The target was a UPF0166 protein from Nitrosomonadales, and the sequence used may represent a single domain of it. Its binding site centered on a β-strand near the C-terminus and the neighboring helix. All structures and outcomes here were computed, so any effect on binding, however reasonable, remains a prediction.

Target sequence: MNALTFYVDEKLHHEGKPFYEWLLDEARELGVRGGSVFRAIEGFGRHGRLHDEKFFELAGELAVKVEFILDDKLAEQLLQRVKAQNMEVFYTRHAVESGIL

Starting 93-residue minibinder: SSFSSANEWFLGFNPGGELIELVLDFEKKTAKLLVNGELVREVEFEIKDDVITLRPEKSPFTEEEKKILSFFEKKAFKAYKQKGKNLFFIFVN

Folding the sequences together gives this model.
């Protein structure tokens, strides 16, 4: 399983909707079981951990995070759909273990 | 190929129909730069105070490599680890 996260401008639109909504729709079409949208500044003091404000000022831009937990095939398919849009989209992914106790 | 290592994090972006990825191996402390899945550069990195610093050792980064890596430096992001949250910034020397 992978945790795949897209960091997108909240005001970015694609095909007449917010891009984060487009991502959710594409993932659902592929059979991804769920996704979550988070605002990057959701109140936890991200800037309060930085000593060198000049070094980190470029990192302070607002972003919406769209997170999916999905297998390798679905992650690759979703990334290929985003690649096909010819847009500059930042993402991260890493292996996770997931389950329900 | 596919992402398969539990110790690896992929940071990526997709400019103009290319897939550019920086693959961080937190066990080996190595960073691999991939363009469309092909390895372009591998370097070691250090972590200090939630800052990742790439160490090009004997081969300084080319101007093209610096352009690509500067994109990752500009992006604000939080990487979720199983152990906790980290703020990752990539400092290019």
């Amino acid at each position: 399983m992978n945790a795949l996260t897209f960091y997108v401008d909240e005001k970015l639109h694609h095909e007449g909707k917010p891009f984060y909504e487009w991502l959710l729709d594409e993932a659902r079409e592929l059979g991804v079981r769920g996704g979550s949208v988070f605002r990057a500044i959701e109140g936890f003091g991200r800037h309060g951990r930085l000593h060198d404000e000049k070094f980190f000022e470029l990192a302070g831009e607002l972003a919406v995070k769209v997170e999916f937990i999905l297998d390798d095939k679905l992650a690759e398919q979703l990334l290929q759909r985003v690649k096909a849009q010819n847009m500059e989209v930042f993402y991260t992914r890493h292996a996770v273990e997931s389950g329900i106790l | 190929s596919s992402f398969s290592s539990a110790n690896e994090w992929f940071l990526g972006f997709n400019p103009g129909g290319e897939l550019i990825e920086l693959v961080l191996d937190f066990e080996k402390k190595t960073a691999k730069l991939l363009v469309n899945g092909e390895l372009v550069r591998e370097v070691e990195f250090e972590i200090k105070d939630d800052v990742i610093t790439l160490r090009p050792e004997k081969s300084p980064f080319t101007e093209e490599e610096k352009k690509i890596l500067s994109f990752f430096e500009k992006k604000a992001f939080k990487a979720y680890k199983q152990k906790g949250k980290n703020l990752f910034f990539i400092f290019v020397n």

Initially, the binder's first strand paired with the target strand, F10 and G12 forming backbone hydrogen bonds to target R93 and Y91, respectively. Each mutant was made from, and compared with, the best design so far (the baseline).

## Mutant 1: S2D/D50P/Y80L

S2D/D50P/Y80L ranked far worse than the starting design and gave no reliable model of the complex. Of these loop residues, only Y80 had made steady contact, lying against target K65. Leucine may have covered that lysine less well, or proline may have strained the binder's backbone.

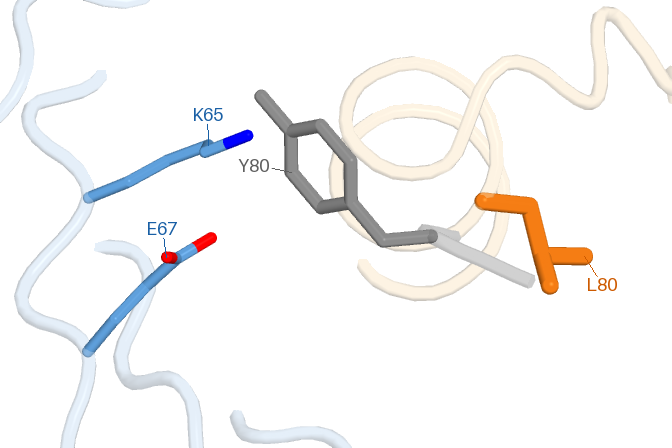
Y80L overlaid on the baseline pose near target K65 and E67, with the old side chain gray, the new one orange and target residues blue. Dashes in these pictures mark polar contacts in a single prediction; the text counts only contacts that most of the models share.

## Mutant 2: F10Y/N14T/E18K

F10Y/N14T/E18K came out far ahead in the prediction and became the baseline. In the first strand, Y10 preserved the contacts with target R93, while K18 in the second only grazed target K83, as glutamate had. T14 kept asparagine's packing against K83, added hydrogen bonds to the backbone of target M87 and V89, and paired its own backbone with V89. Threonine favors strands and plausibly extended the pairing, although its contribution was not isolated here.

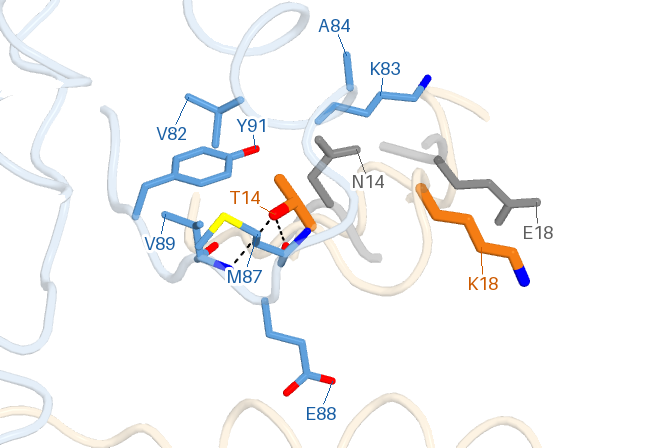
N14T and E18K with target K83, M87 and V89.

## Mutant 3: L19Y/E21M/D49E

The prediction placed L19Y/E21M/D49E far behind, without a dependable pose. In the second strand, L19 had rested on target Y91, while E21 had packed and hydrogen-bonded with Y91 and formed a salt bridge with target R93. Methionine could not reproduce those polar interactions, and tyrosine may have crowded Y91. Binder D49 had no steady contact.

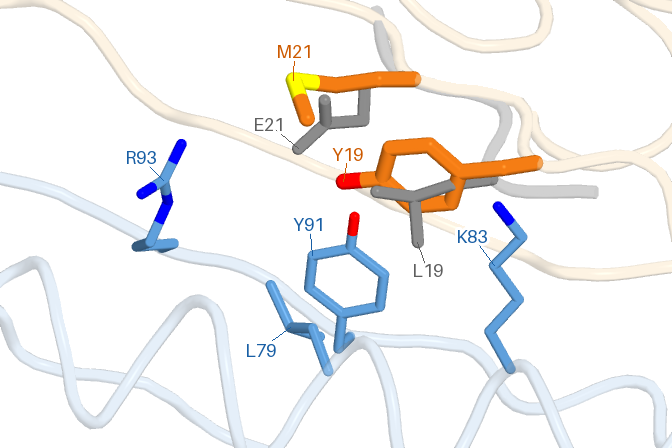
L19Y and E21M overlaid on the baseline pose near target Y91 and R93.

## Mutant 4: G12W/K74Y/F77V

G12W/K74Y/F77V ranked far worse, and its placement on the target was uncertain. Binder G12 had paired with the backbone of target Y91, where a bulky indole might have obstructed the strands' approach. Binder F77 had only brushed target Y7 and F90, and K74 had no steady partner.

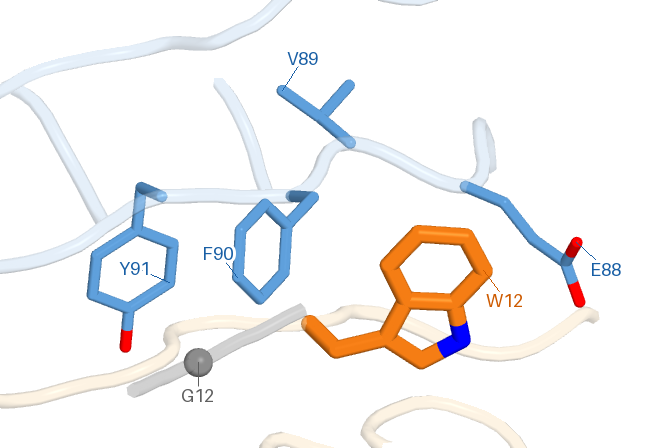
G12W overlaid on the baseline pose beside target E88 through Y91.

## Mutant 5: E21A/V51I/K74R

E21A/V51I/K74R also fell far behind and yielded no trustworthy complex. Binder V51 and K74 had lacked steady contacts and were replaced conservatively. The likeliest cause was therefore alanine at 21, too short and nonpolar to engage target Y91 and R93 as glutamate had.

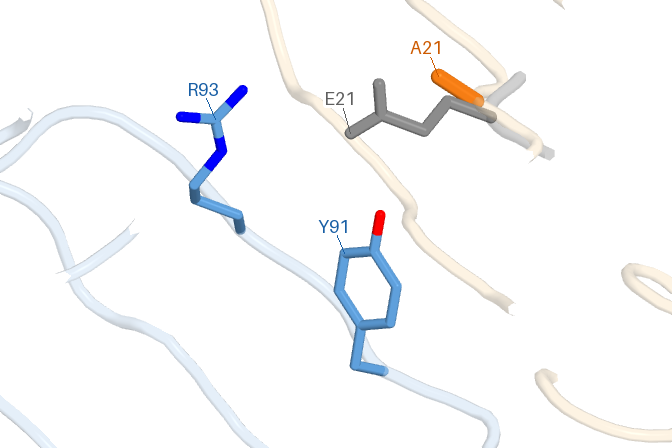
E21A overlaid on the baseline pose near target Y91 and R93.

## Mutant 6: L11K/F71Y/K81E

With L11K/F71Y/K81E, the design ranked far worse and could not be placed with confidence. Binder L11 had packed against target T92 and helical F71 against target E88, whereas K81 had no steady contact. A charge at 11, within the paired strand, may have been costly to bury.

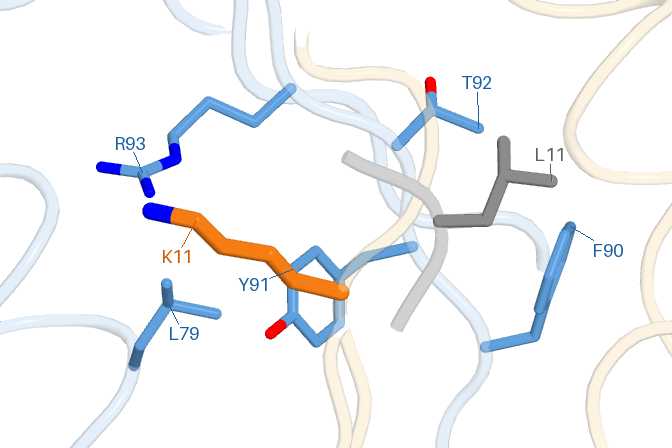
L11K overlaid on the baseline pose near target F90 and T92.

## Mutant 7: F13Y/F91P

F13Y/F91P came out far behind, with no convincing pose. Binder F13 had lightly touched target V89, F90 and Y91, and binder F91 had packed against target L50. Proline removed that aromatic side chain and may have distorted its loop, though the added hydroxyl at 13 could also have contributed.

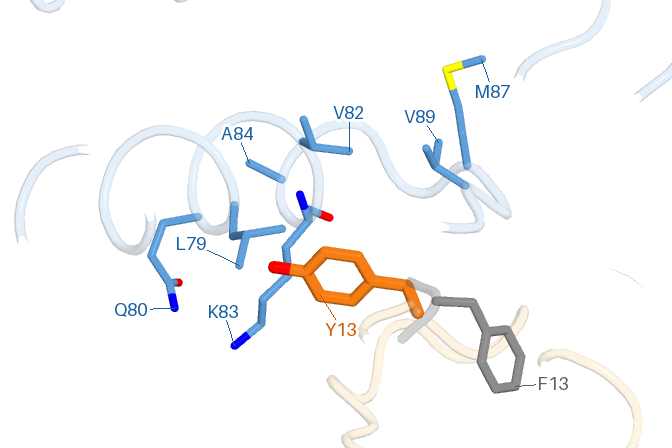
F13Y overlaid on the baseline pose near target K83, M87 and V89.

## Mutant 8: L19I

L19I ranked better and was carried forward. Leucine had lain against target Y91, whereas isoleucine, in a shifted pose, packed against L79 and K83 of the target helix. Binder L11 gained contact with target F90, and binder N36 lost a hydrogen bond to K83. The β-branched side chain probably suited both its own strand and the nonpolar parts of the helix.

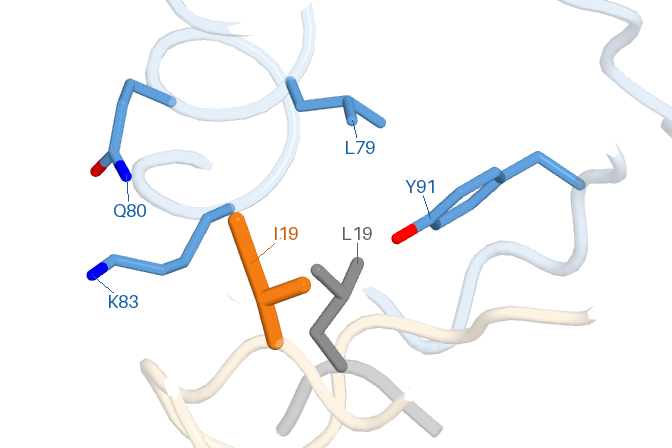
L19I with target L79, K83 and Y91.

## Mutant 9: E21T

E21T alone ranked far worse. Threonine retained a hydrogen bond to target Y91 but lost the packing against it and the salt bridge to target R93. As the pose shifted, binder F13 and F77 met target F90 and I19 met Y91, without making up the deficit. This suggested that glutamate's reach and charge mattered.

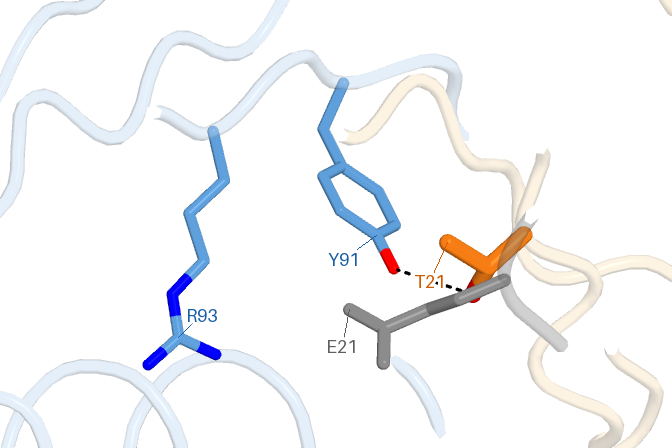
E21T with target Y91 and R93.

## Mutant 10: F13W/G17A/K85R

F13W/G17A/K85R came out behind in the prediction. W13 packed against target E88, which phenylalanine had only skimmed, and the A17 backbone hydrogen-bonded to target N86; binder R85 had no steady contact. However, the pose moved, separating binder L11 from target F90 and binder F71 from E88. Those losses may have outweighed the gains.

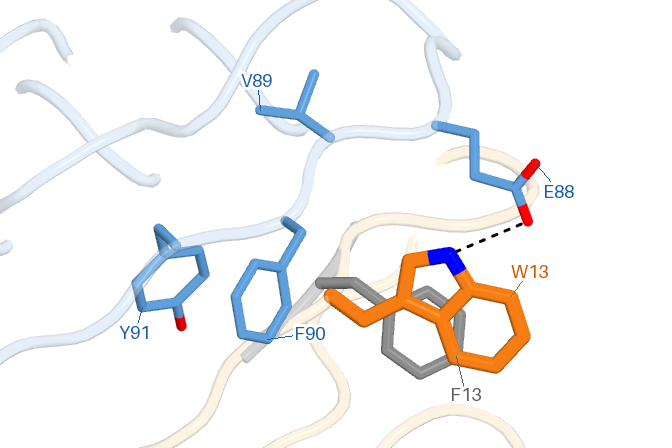
F13W beside target E88 through Y91.

## Mutant 11: F3W/F13L/E21Y

F3W/F13L/E21Y ranked far worse and lacked a reliable pose. F3, in the binder's first helix, had packed against target N2, D72 and R93, while F13 had lightly touched the target strand. Losing the E21 salt bridge to R93 offered an explanation, though the other mutations may have added to it.

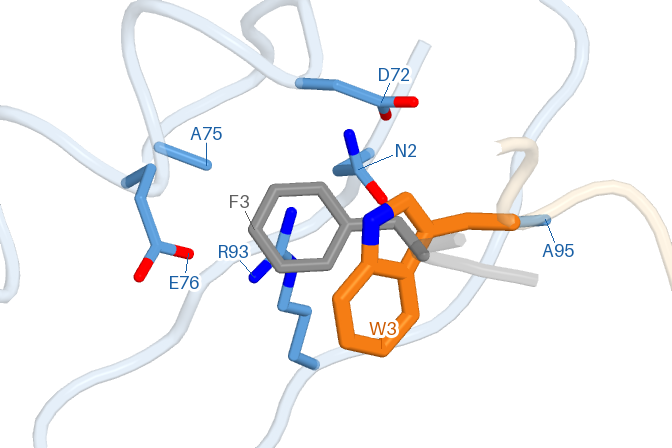
F3W overlaid on the baseline pose near target N2, D72 and R93.

## Mutant 12: W9Y/K83P

W9Y/K83P ranked about level with the baseline and was not kept. Despite a shifted pose, Y9 packed against target T92 and H94 as tryptophan had, suggesting that a smaller aromatic ring sufficed. Binder position 83 made no steady contact before or after.

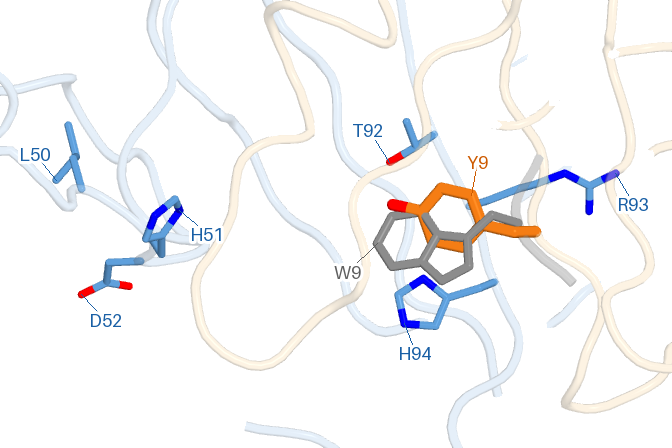
W9Y with target T92 and H94.

## Mutant 13: T14V

T14V left the design far behind in the prediction. Valine kept the backbone pairing with target V89 and packed against target V82, K83 and Y91, but lost the side-chain hydrogen bonds to the M87 and V89 backbone. The pose shifted, and binder W9, L11 and F71 lost packing, although F13 gained target F90. Since valine resembles threonine in shape, the hydroxyl appeared to be the important feature.

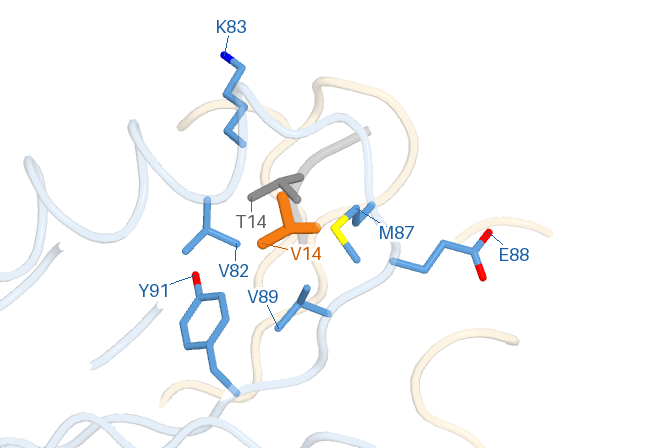
T14V with target V82, K83, M87 and V89.

## Mutant 14: F13L/A79Q

F13L/A79Q ranked far worse, with no credible complex. Binder F13 had made only glancing contact with target E88 through Y91, and loop residue A79 had packed against target F55. Glutamine may have been too large or polar there, or F13 may have supported the binder's fold; the contacts did not settle this.

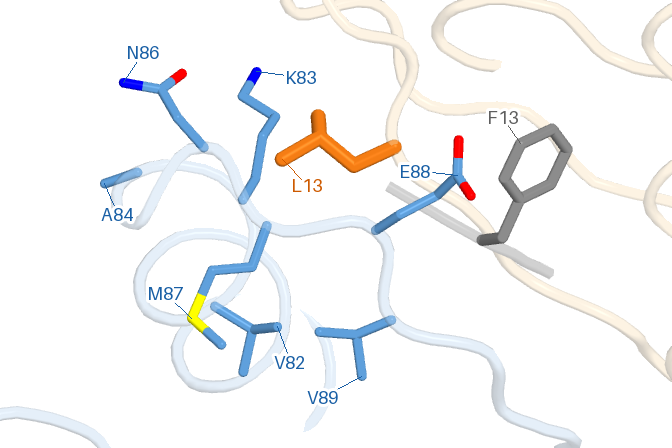
F13L overlaid on the baseline pose near target M87, E88 and V89.

## Mutant 15: F71Y

F71Y made essentially no difference to the ranking, and the baseline stood. Tyrosine packed against target E88 as phenylalanine had, and binder F77 settled against target Y7 and F90 as the pose moved. This tolerance suggested that L11K or K81E had caused the drop in mutant 6.

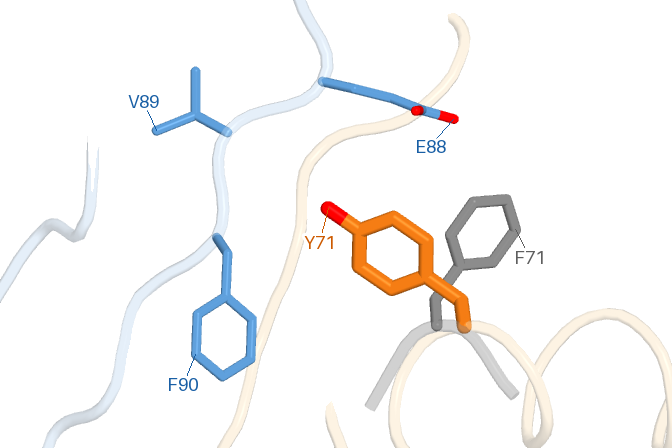
F71Y near target E88 and F90, with the old binder overlaid on the new pose.

## Mutant 16: E21I/A76L/K81Y

E21I/A76L/K81Y came out far behind, and its pose was unresolved. Binder loop residues A76 and K81 had no steady contacts. Isoleucine at 21 could neither hydrogen-bond to target Y91 nor pair with target R93, consistent with the earlier replacements of this glutamate.

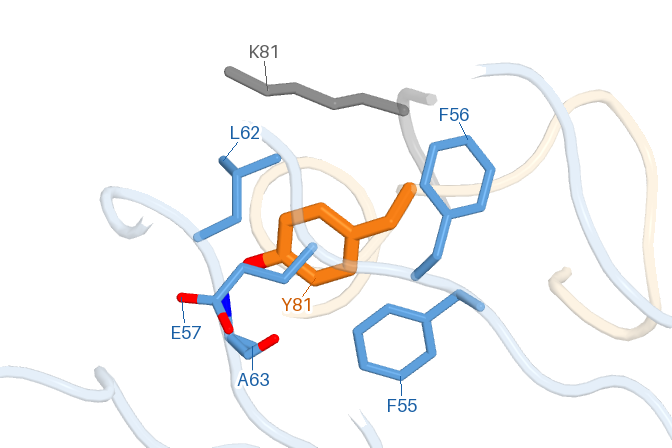
K81Y overlaid on the baseline pose near target F55, F56 and E57.

## Mutant 17: G17D

The prediction put G17D roughly even with the baseline, so it was not retained. Glycine in this binder loop had grazed target K83 and N86, and aspartate only grazed K83, forming no salt bridge. A shift brought binder F77 against target F90 and T92 without evident benefit.

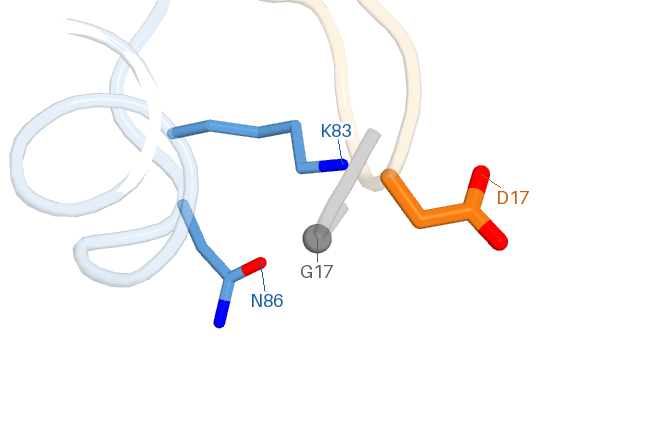
G17D with target K83 and N86.

## Mutant 18: A6L/P15K

A6L/P15K ranked better and became the baseline. Neither original residue had made steady contact. L6, in the binder's first helix, now reached target A95, while K15, in the first strand, packed against target E88 and formed a salt bridge with it. The pose shifted, and binder T14 also met target V82. The mutations plausibly secured opposite ends of the paired strands, but their contributions were not separated.

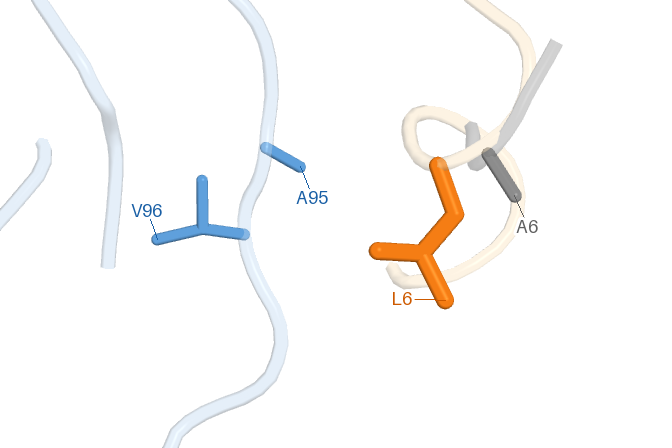
A6L with target A95 and V96.

## Mutant 19: I20H/N36D/F77W

I20H/N36D/F77W ranked much the same as the baseline and was not adopted. H20 barely reached target Y91, D36 turned a faint contact with target K83 into a salt bridge, and W77 lay against target G45 instead of Y7 and F90. In the shifted pose, binder Q82 hydrogen-bonded to Y7, while L11 left target T92. Gains and losses apparently balanced.

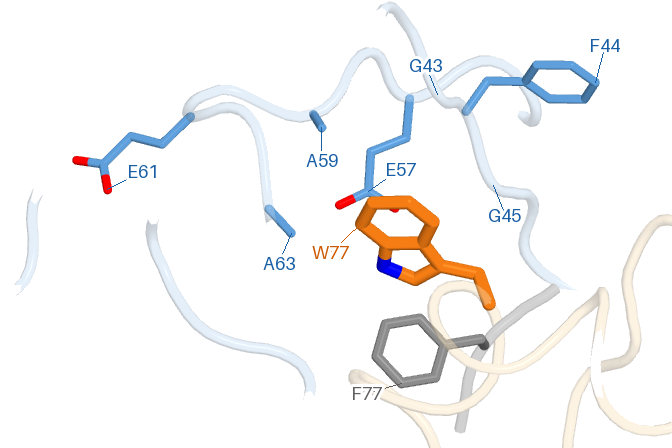
F77W with target F44 and G45.

## Final design and target preferences

The best design was mutant 18, carrying A6L/F10Y/N14T/P15K/E18K/L19I. It ranked far better than the starting design, and its interface was predicted with confidence.

Final sequence: SSFSSLNEWYLGFTKGGKIIELVLDFEKKTAKLLVNGELVREVEFEIKDDVITLRPEKSPFTEEEKKILSFFEKKAFKAYKQKGKNLFFIFVN

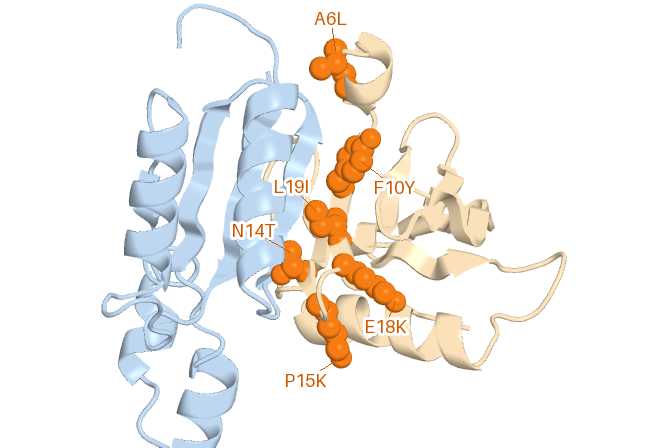
The final complex, with the target pale blue, the binder pale orange and side chains that differ from the start as orange spheres.

The predictions favored a binder strand paired with target V89, Y91 and R93 through the backbone of binder positions 14, 12 and 10. Single mutations gave the clearest side-chain preferences: threonine at 14, for hydrogen bonds to the target backbone; glutamate at 21, facing target Y91 and R93; and isoleucine at 19, against target L79 and K83. Leucine at 6 beside target A95 and lysine at 15 opposite target E88 were favored as a pair. Either aromatic residue tried was tolerated at binder positions 9 and 71.

The predictions argued most strongly against removing the hydroxyl at 14 or the carboxylate at 21. Replacing F13, adding bulk at 12 or placing a charge at 11 also accompanied worse rankings, though only alongside other mutations. Extra packing did not compensate where the polar contacts of T14 or E21 were lost.